# Side-chain changes in a nanobody against Helicobacter dihydroneopterin aldolase/epimerase

The target was a dihydroneopterin aldolase/epimerase domain-containing protein from Helicobacter.

Target sequence: MELCLIIEDLTLDTIIGILPHERIQAQKLHLNAKIFYDYHQEFLDYTHIIEFITNDIHKHKYELLEDLLLNLTKNLKDTFVNITSLYLEVKKPEILKDCIPGASIKRSFV

Starting nanobody, numbered sequentially along the chain: DVQLVESGGGLVQPGGSLRLSCAASESILSGHMMAWYRQGPGEQRELVAVIFSESYATYADSVKGRFTISRDNAKNMVYLLMSNLRPEDTAVYYCNRYYSEPWGQGTQVTVSS

This is the structural model for those sequences.
Amino acid sequence: MELCLIIEDLTLDTIIGILPHERIQAQKLHLNAKIFYDYHQEFLDYTHIIEFITNDIHKHKYELLEDLLLNLTKNLKDTFVNITSLYLEVKKPEILKDCIPGASIKRSFV
Amino acid sequence: DVQLVESGGGLVQPGGSLRLSCAASESILSGHMMAWYRQGPGEQRELVAVIFSESYATYADSVKGRFTISRDNAKNMVYLLMSNLRPEDTAVYYCNRYYSEPWGQGTQVTVSS
Repeated sequence: MELCLIIEDLTLDTIIGILPHERIQAQKLHLNAKIFYDYHQEFLDYTHIIEFITNDIHKHKYELLEDLLLNLTKNLKDTFVNITSLYLEVKKPEILKDCIPGASIKRSFV
Repeated sequence: DVQLVESGGGLVQPGGSLRLSCAASESILSGHMMAWYRQGPGEQRELVAVIFSESYATYADSVKGRFTISRDNAKNMVYLLMSNLRPEDTAVYYCNRYYSEPWGQGTQVTVSS
């Protein structure tokens, strides 16, 4: 049976981006996720998923949003083996005055 | 910045057991995800097990049901209990905080008859 764990509006302060000031100053990153998994007897616990995502992003200090999306989805699957597919969306709400740029990924492991 | 020392490796027969230990300074394990990794000859380092800040644990498919990761925050220790060992478990085993550098020396586990 497939279930979906939903995380909306996870806000992190982290090093992200390629610009010189981005490499040394933390900025807000907004993350949304839908995590589909094969349920047998155990639910995925959102507290563990949030802890993992937070640690991964803080430790890696990703440059491109696309690098974050590709690596984080692989690392989530490697850690939580029952994941069947993921949707992740990340946005940098502070970088531009007139819009919020971001990127997303939909990734299947089946 | 972080000092982690792995120990407990050795030579063991197939089907045997070993308990690996990871000792850290008393201030760095609490509140952190900890992990065991391994690297076989000519292979890339791979994740074996992760233990979350509240002792929830996850395992690679290849070791699930045979290995158990645990932590003792009061002693700043992380352990890996390995049971029913197979020759393919032969590797240098490393303990670290999740995705952190630098890596320690590791501890060699050799499984052979």

All structures and binding effects described here were inferred by computation, not measured.

## Aspartate in place of His32

The binder's His32, in CDR1, had no stable contact with the target. Grafting aspartate onto this position improved the predicted grip, and the variant became the parent for further changes. Asp32 grazed target Lys59, and framework Leu47 settled against target Asp78 and Thr79. Attraction between the carboxylate and the lysine may have helped.

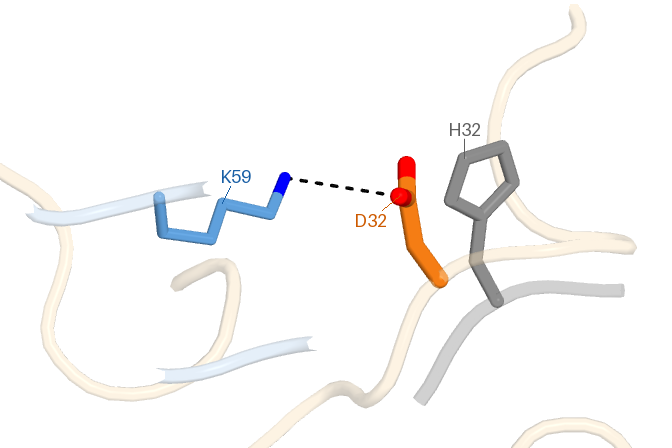
Aspartate (orange) in place of His32 (gray), with target Lys59 (blue). Here and below, any dashes link polar atoms that lie close in one sampled model; some don't hold up in repeat predictions, and the text doesn't count them.

## Serine, phenylalanine, histidine and asparagine in place of Gly31, Tyr59, Tyr98 and Tyr99

Gly31 made no lasting contact, and Tyr59 grazed target Val81. In CDR3, Tyr98 lay against target Phe52 and Asp56, hydrogen-bonding to the latter, while Tyr99 met target His60 and Asn75. In our computational screen, the four changes were predicted to weaken binding greatly, and they were dropped. No reliable binding arrangement emerged, and no single change could be blamed.

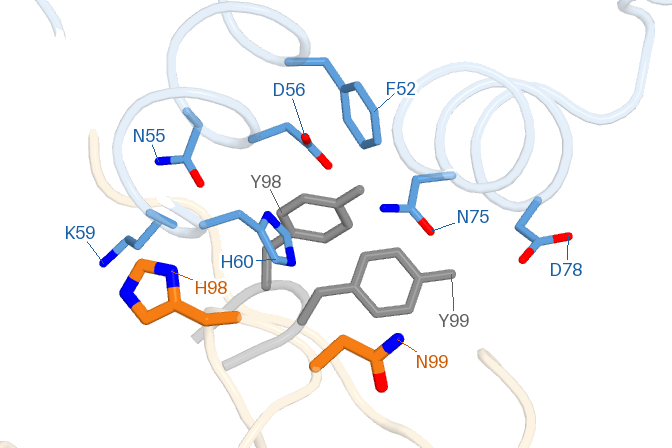
Histidine and asparagine in place of Tyr98 and Tyr99, overlaid on the parent's pose near target Phe52, Asp56, His60 and Asn75.

## Isoleucine in place of Met33 and aspartate in place of Glu54

Met33 in CDR1 rested on the target's helical Glu51, Phe52 and Asn55, while Glu54 in CDR2 had no regular partner. In this variant the modelled interaction was strengthened, and both changes were kept. Ile33 covered the same three residues, and Asp54 gained a hydrogen bond to target His48. Either that bond or the less flexible isoleucine could have contributed.

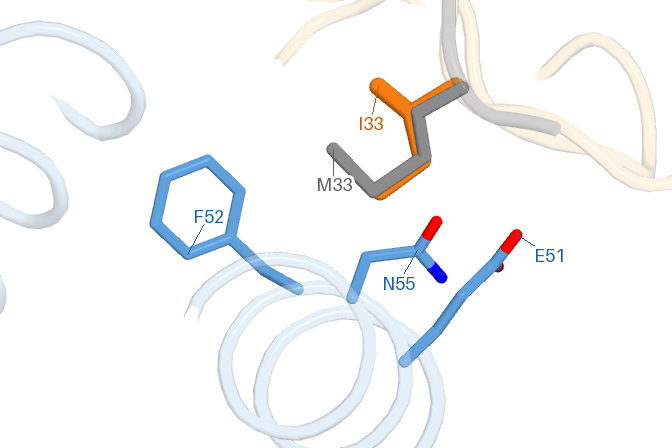
Isoleucine in place of Met33, with target Glu51, Phe52 and Asn55.

## Alanine in place of Ile33 and glycine in place of Tyr98

Ile33 contacted target Glu51, Phe52 and Asn55, and Tyr98 met target Phe52 and hydrogen-bonded to Asp56 and Asn75. Shrinking both was expected to make a looser binder, so the parent stood. Ala33 offered only a backbone hydrogen bond to target Glu51, and Gly98 lost contact. New CDR3 contacts with target Lys59 and His60 apparently could not replace the lost packing.

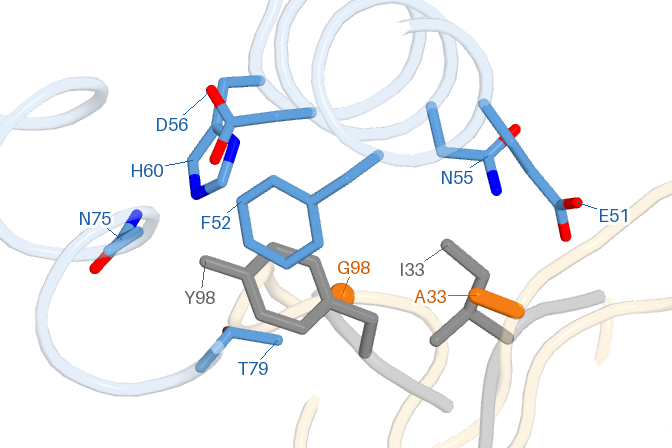
Alanine and glycine in place of Ile33 and Tyr98, with target Glu51, Phe52, Asn55 and Asp56.

## Leucine in place of Ile33

Ile33, lying against target Glu51, Phe52 and Asn55, was next exchanged for its isomer. Introducing leucine left the predicted grip about the same, and isoleucine stayed. Leu33 reached the same residues, suggesting that this patch accepted either branching pattern.

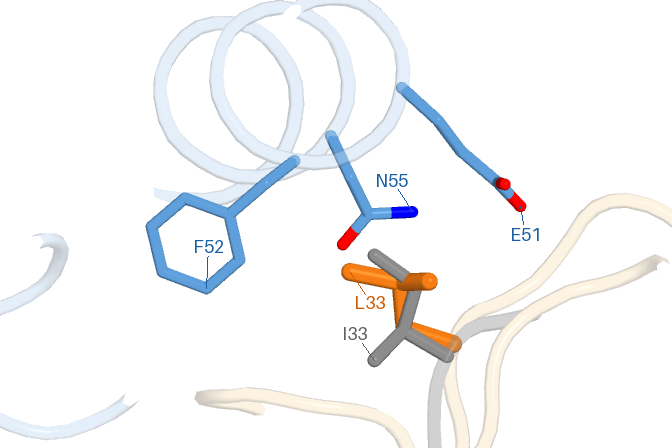
Leucine in place of Ile33, with target Glu51, Phe52 and Asn55.

## Isoleucine in place of Tyr98

Tyr98 pressed against target Phe52, Asp56 and Asn75, hydrogen-bonding to the last two. Isoleucine here was predicted to strengthen binding and was carried forward. Ile98 only brushed target Phe52, Asn55 and Lys59. However, binder Tyr99 gained packing against target Phe52 and a backbone hydrogen bond to target His60, and binder Ser100 bonded to target Lys59. The smaller hydrophobic side chain may have let its CDR3 neighbours sit better, outweighing the tyrosine's two bonds.

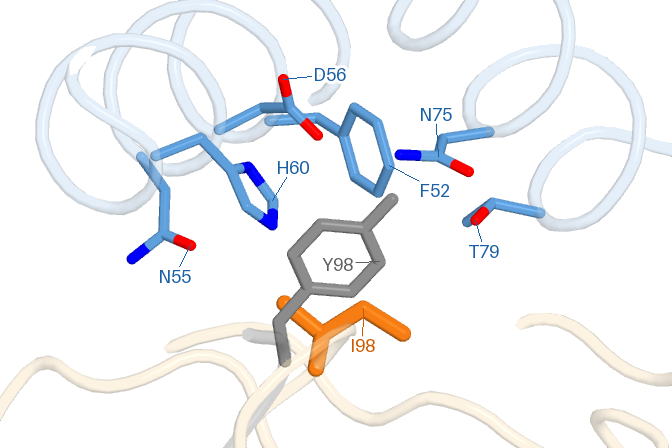
Isoleucine in place of Tyr98, with target Phe52, Asn55, Asp56 and Asn75.

## Valine in place of Tyr59

Tyr59 in CDR2 made only glancing contact with target Val81. In the valine variant, the computed interaction was weakened, and tyrosine was retained. Val59 kept that light contact. Binder Tyr56 gained a hydrogen bond to target Glu42, while Tyr99 lost its backbone bond to target His60. The contacts at position 59 itself did not explain the result.

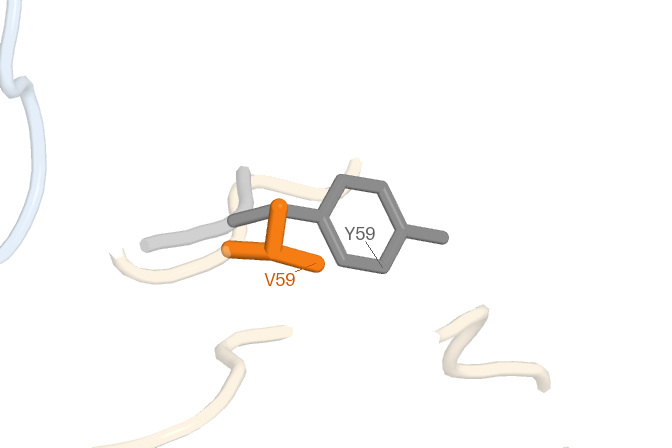
Valine in place of Tyr59, with no target residue near enough to be drawn.

## Asparagine in place of Tyr56

Tyr56 in CDR2 leaned on target His48. Asparagine was expected to give a looser binder and was not adopted. Asn56 still met target His48, now also packed by binder Asp54, but binder Phe52 lost target Thr79 and Tyr99 lost its bond to target His60. A small amide probably supported the histidine less well than a broad aromatic ring.

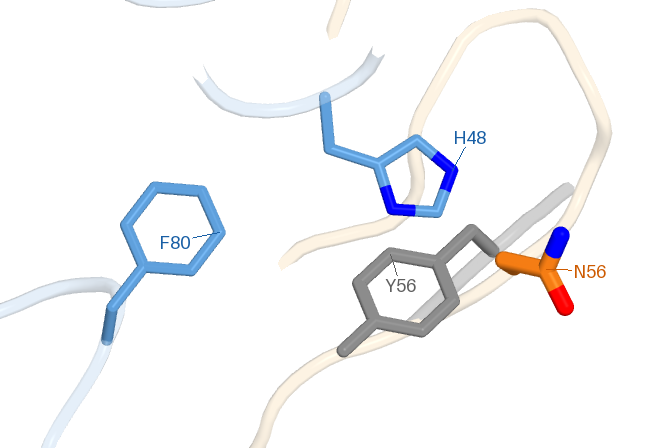
Asparagine in place of Tyr56, with target His48 and Phe80.

## Threonine, glutamine, glutamine and valine in place of Phe52, Thr58, Tyr99 and Ser100

Binder Phe52 in CDR2 nestled among target His48, Glu51, Phe52, Thr79 and Phe80. Thr58 bonded to the backbone of target Thr79, Tyr99 engaged target Phe52, His60 and Asn75, and Ser100 bonded to target Lys59. Grafting all four changes onto the parent greatly loosened its predicted grip, and none was kept. The variant could not be placed with confidence. Removing two rings and two hydrogen-bonding hydroxyls probably cost too much, though their shares were unresolved.

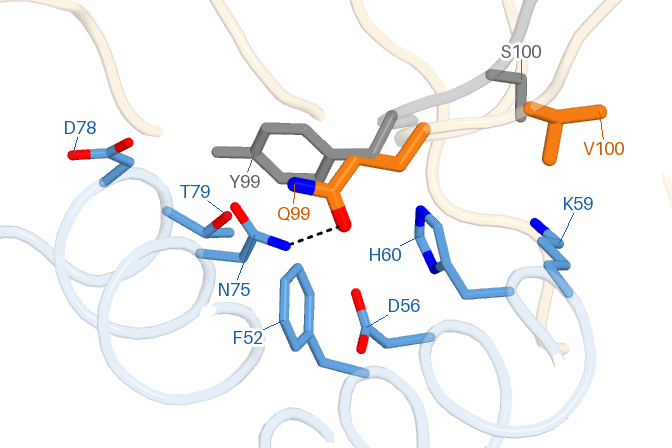
Glutamine and valine in place of Tyr99 and Ser100, with target Phe52, Lys59, His60 and Asn75.

## Histidine, methionine, glycine and tryptophan in place of Asp32, Ile33, Ser55 and Tyr99

Asp32 now grazed target Asn55, Ile33 covered its helical patch, Ser55 had no stable partner, and Tyr99 engaged target Phe52, His60 and Asn75. The combination was predicted to weaken binding and was discarded. Met33 kept the patch, while His32 and Gly55 made no lasting contact. Trp99 spread across target Phe52, Asn55, Asp56, His60 and Asn75 but lacked the backbone bond to His60. That loss, or the two reversions to starting residues, may have outweighed the wider packing.

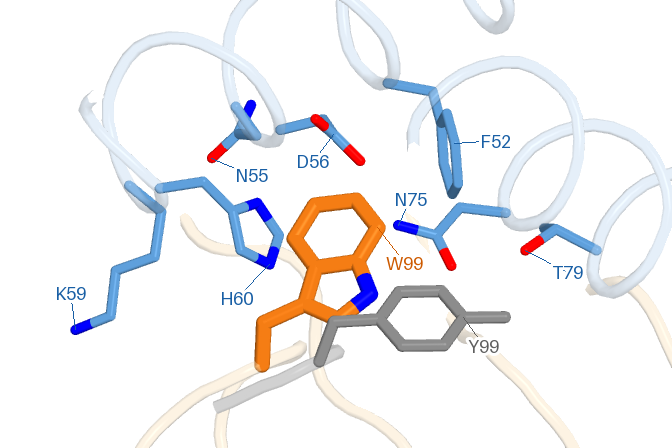
Tryptophan in place of Tyr99, with target Phe52, Asn55, Asp56, His60 and Asn75.

## Isoleucine in place of Tyr56

Tyr56, resting on target His48, gave way to an aliphatic residue. In this variant the modelled interaction was weakened, and the parent remained. Ile56 still touched the histidine, and binder Lys64 formed a salt bridge with target Glu42, but binder Phe52 parted from target Phe52 and Thr79. Hydrophobicity alone seemed a poor substitute for the ring.

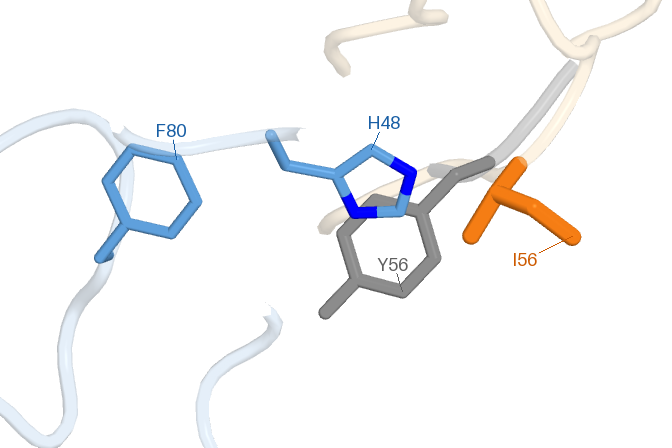
Isoleucine in place of Tyr56, with target His48 and Phe80.

## Isoleucine in place of Phe52

Binder Phe52 bridged target His48, Glu51 and Phe52 on one helix and Thr79 and Phe80 at the end of another. Isoleucine was expected to make a far looser binder and was rejected. No dependable complex was obtained, suggesting that a shorter, branched side chain could not fill this site.

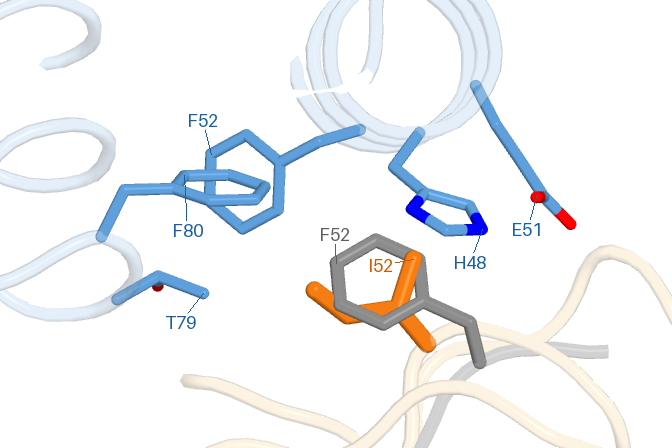
Isoleucine in place of binder Phe52, with target His48, Glu51, Phe52, Thr79 and Phe80.

## Lysine, phenylalanine, tyrosine and serine in place of Ile33, Tyr56, Arg97 and Tyr99

Ile33 and Tyr99 both touched target Phe52, among other residues, Tyr56 met target His48, and Arg97 sat near the like-charged target Lys59. Adding these changes sharply loosened the predicted grip, so the parent was retained. The binding arrangement was uncertain. Any relief of charge repulsion may have been overwhelmed by other effects, such as putting lysine in a packed position.

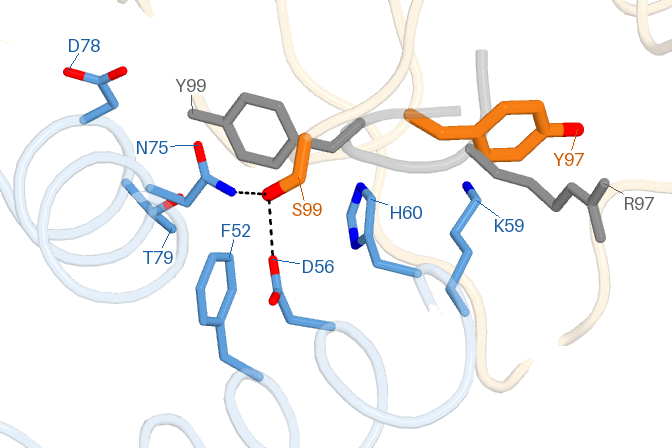
Tyrosine and serine in place of Arg97 and Tyr99, with target Phe52, Lys59, His60 and Asn75.

## Isoleucine in place of Ser53 and aspartate in place of Tyr56

Ser53 in CDR2 hydrogen-bonded to target Glu51 through both backbone and side chain, and Tyr56 lay on target His48. The pair of changes was predicted to weaken binding severely and was dropped. No trustworthy pose resulted. Isoleucine lacks serine's hydroxyl, and aspartate trades a ring for negative charge near an acidic surface, so either could have been responsible.

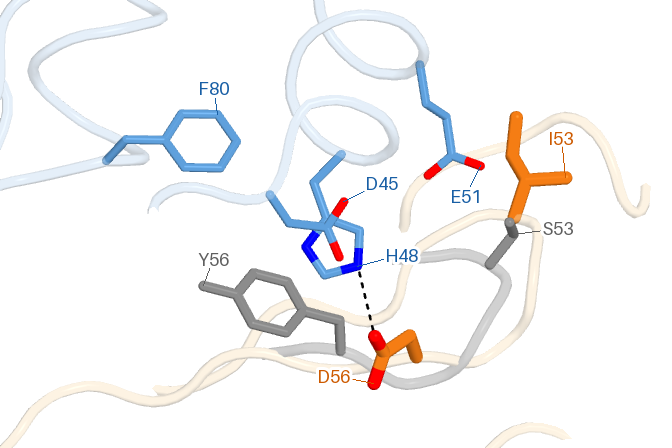
Isoleucine and aspartate in place of Ser53 and Tyr56, with target Asp45, His48 and Glu51.

## Threonine, isoleucine, glycine and asparagine in place of Ile28, Leu29, Ser55 and Tyr99

Of these residues, only Tyr99 consistently touched the target, at Phe52, His60 and Asn75. In this variant the computed interaction was strengthened, and it became the parent. Asn99 kept the backbone bond to target His60 and the contact with Asn75, while binder Ile98 closed onto target Phe52 and Ser100 onto target Lys59. The other three new residues made no stable contact. A ring at position 99 thus appeared dispensable here, although no single change could be credited.

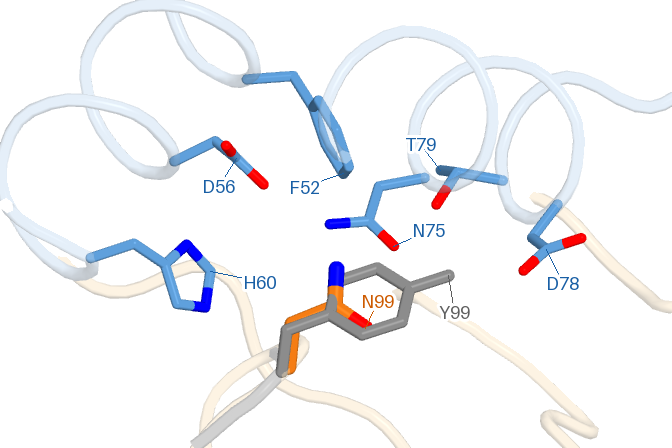
Asparagine in place of Tyr99, with target Phe52, His60 and Asn75.

## Phenylalanine in place of Tyr56

This change removed only the hydroxyl from the ring resting on target His48. It was expected to make the binder neither tighter nor looser, and tyrosine stayed. Phe56 preserved the contact, implying that the ring was the useful part.

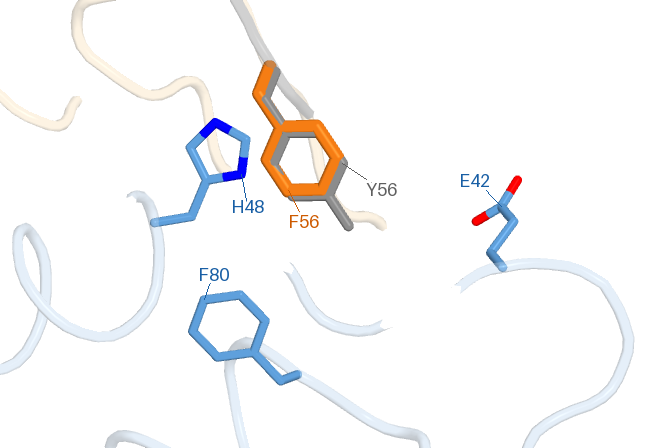
Phenylalanine in place of Tyr56, with target Glu42, His48 and Phe80.

## Glutamate in place of Asp54

Asp54 hydrogen-bonded to target His48. Restoring the original glutamate loosened the predicted grip, so aspartate was kept. Glu54 found no steady partner. Since the charge was unchanged, the extra methylene probably left the carboxylate poorly placed for the histidine.

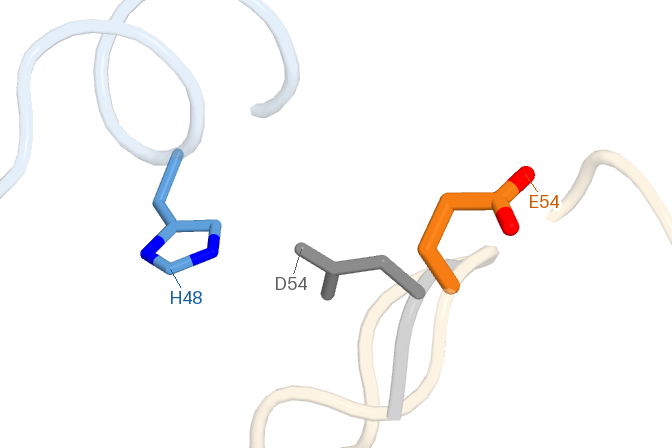
Glutamate in place of Asp54, with target His48.

## Tryptophan in place of Phe52

Binder Phe52 occupied the site lined by target His48, Glu51, Phe52, Thr79 and Phe80. Tryptophan was predicted to weaken binding greatly and was not retained. Trp52 kept those contacts and added a hydrogen bond to the backbone of target His48, but binder Ser53 lost its bonds to target Glu51, and Ser100 its packing against target Lys59. The larger ring probably displaced the neighbouring serine.

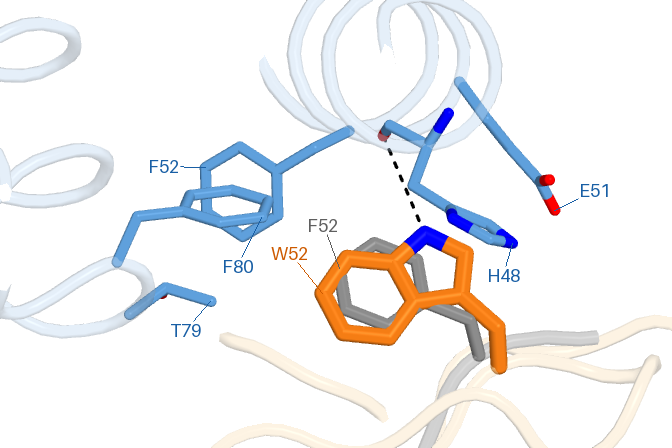
Tryptophan in place of binder Phe52, with target His48, Glu51, Phe52, Thr79 and Phe80.

## Asparagine in place of Phe52

A small polar side chain replaced the ring in that same site. In this variant the modelled interaction was greatly weakened, and the change was discarded. The binder had no well-defined placement, plausibly because an amide could not reproduce the ring's nonpolar packing.

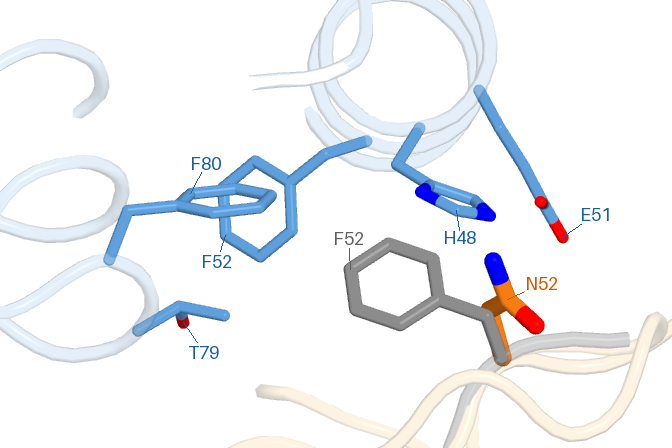
Asparagine in place of binder Phe52, overlaid on the parent's pose among target His48, Glu51, Phe52, Thr79 and Phe80.

## The resulting design

The best design carried Thr28, Ile29, Asp32, Ile33, Asp54, Gly55, Ile98 and Asn99. It had a confidently modelled interface and was predicted to bind far better than the starting nanobody.

Final sequence: DVQLVESGGGLVQPGGSLRLSCAASESTISGDIMAWYRQGPGEQRELVAVIFSDGYATYADSVKGRFTISRDNAKNMVYLLMSNLRPEDTAVYYCNRINSEPWGQGTQVTVSS

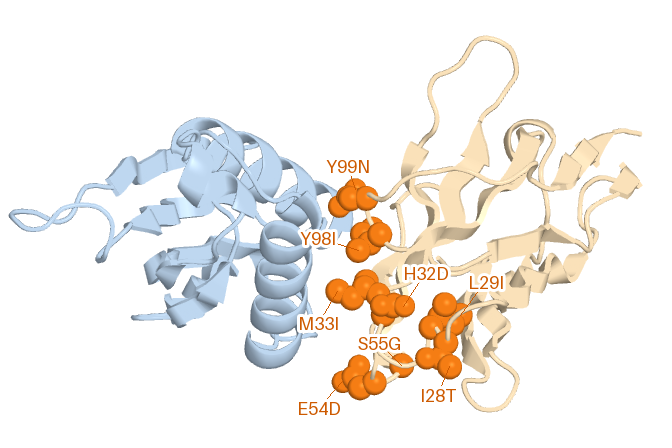
The final complex, with the target pale blue, the binder pale orange and side chains that differ from the start as orange spheres.

## What the predictions favored

The predictions favored an interface centred on CDR2, with phenylalanine at binder position 52 spanning target His48, Glu51, Phe52, Thr79 and Phe80. Around it, Ser53 bonded to target Glu51, the short acidic Asp54 to target His48, and Thr58 to the backbone of target Thr79, although Ser53 and Thr58 were never changed alone. Position 56 did best with tyrosine or phenylalanine against target His48.

Elsewhere, isoleucine or leucine suited position 33, and isoleucine position 98, both against target Phe52. Aspartate was preferred to histidine at the peripheral position 32. Position 99 could bond to target His60 through its backbone without a large side chain, while Ser100 supplied a hydroxyl for target Lys59.

The predictions argued against a smaller or larger residue at position 52, losing the ring at 56 or 59, lengthening Asp54, and truncating positions 33 and 98 together. Extra contacts from tryptophan did not pay off in either variant where existing hydrogen bonds were lost.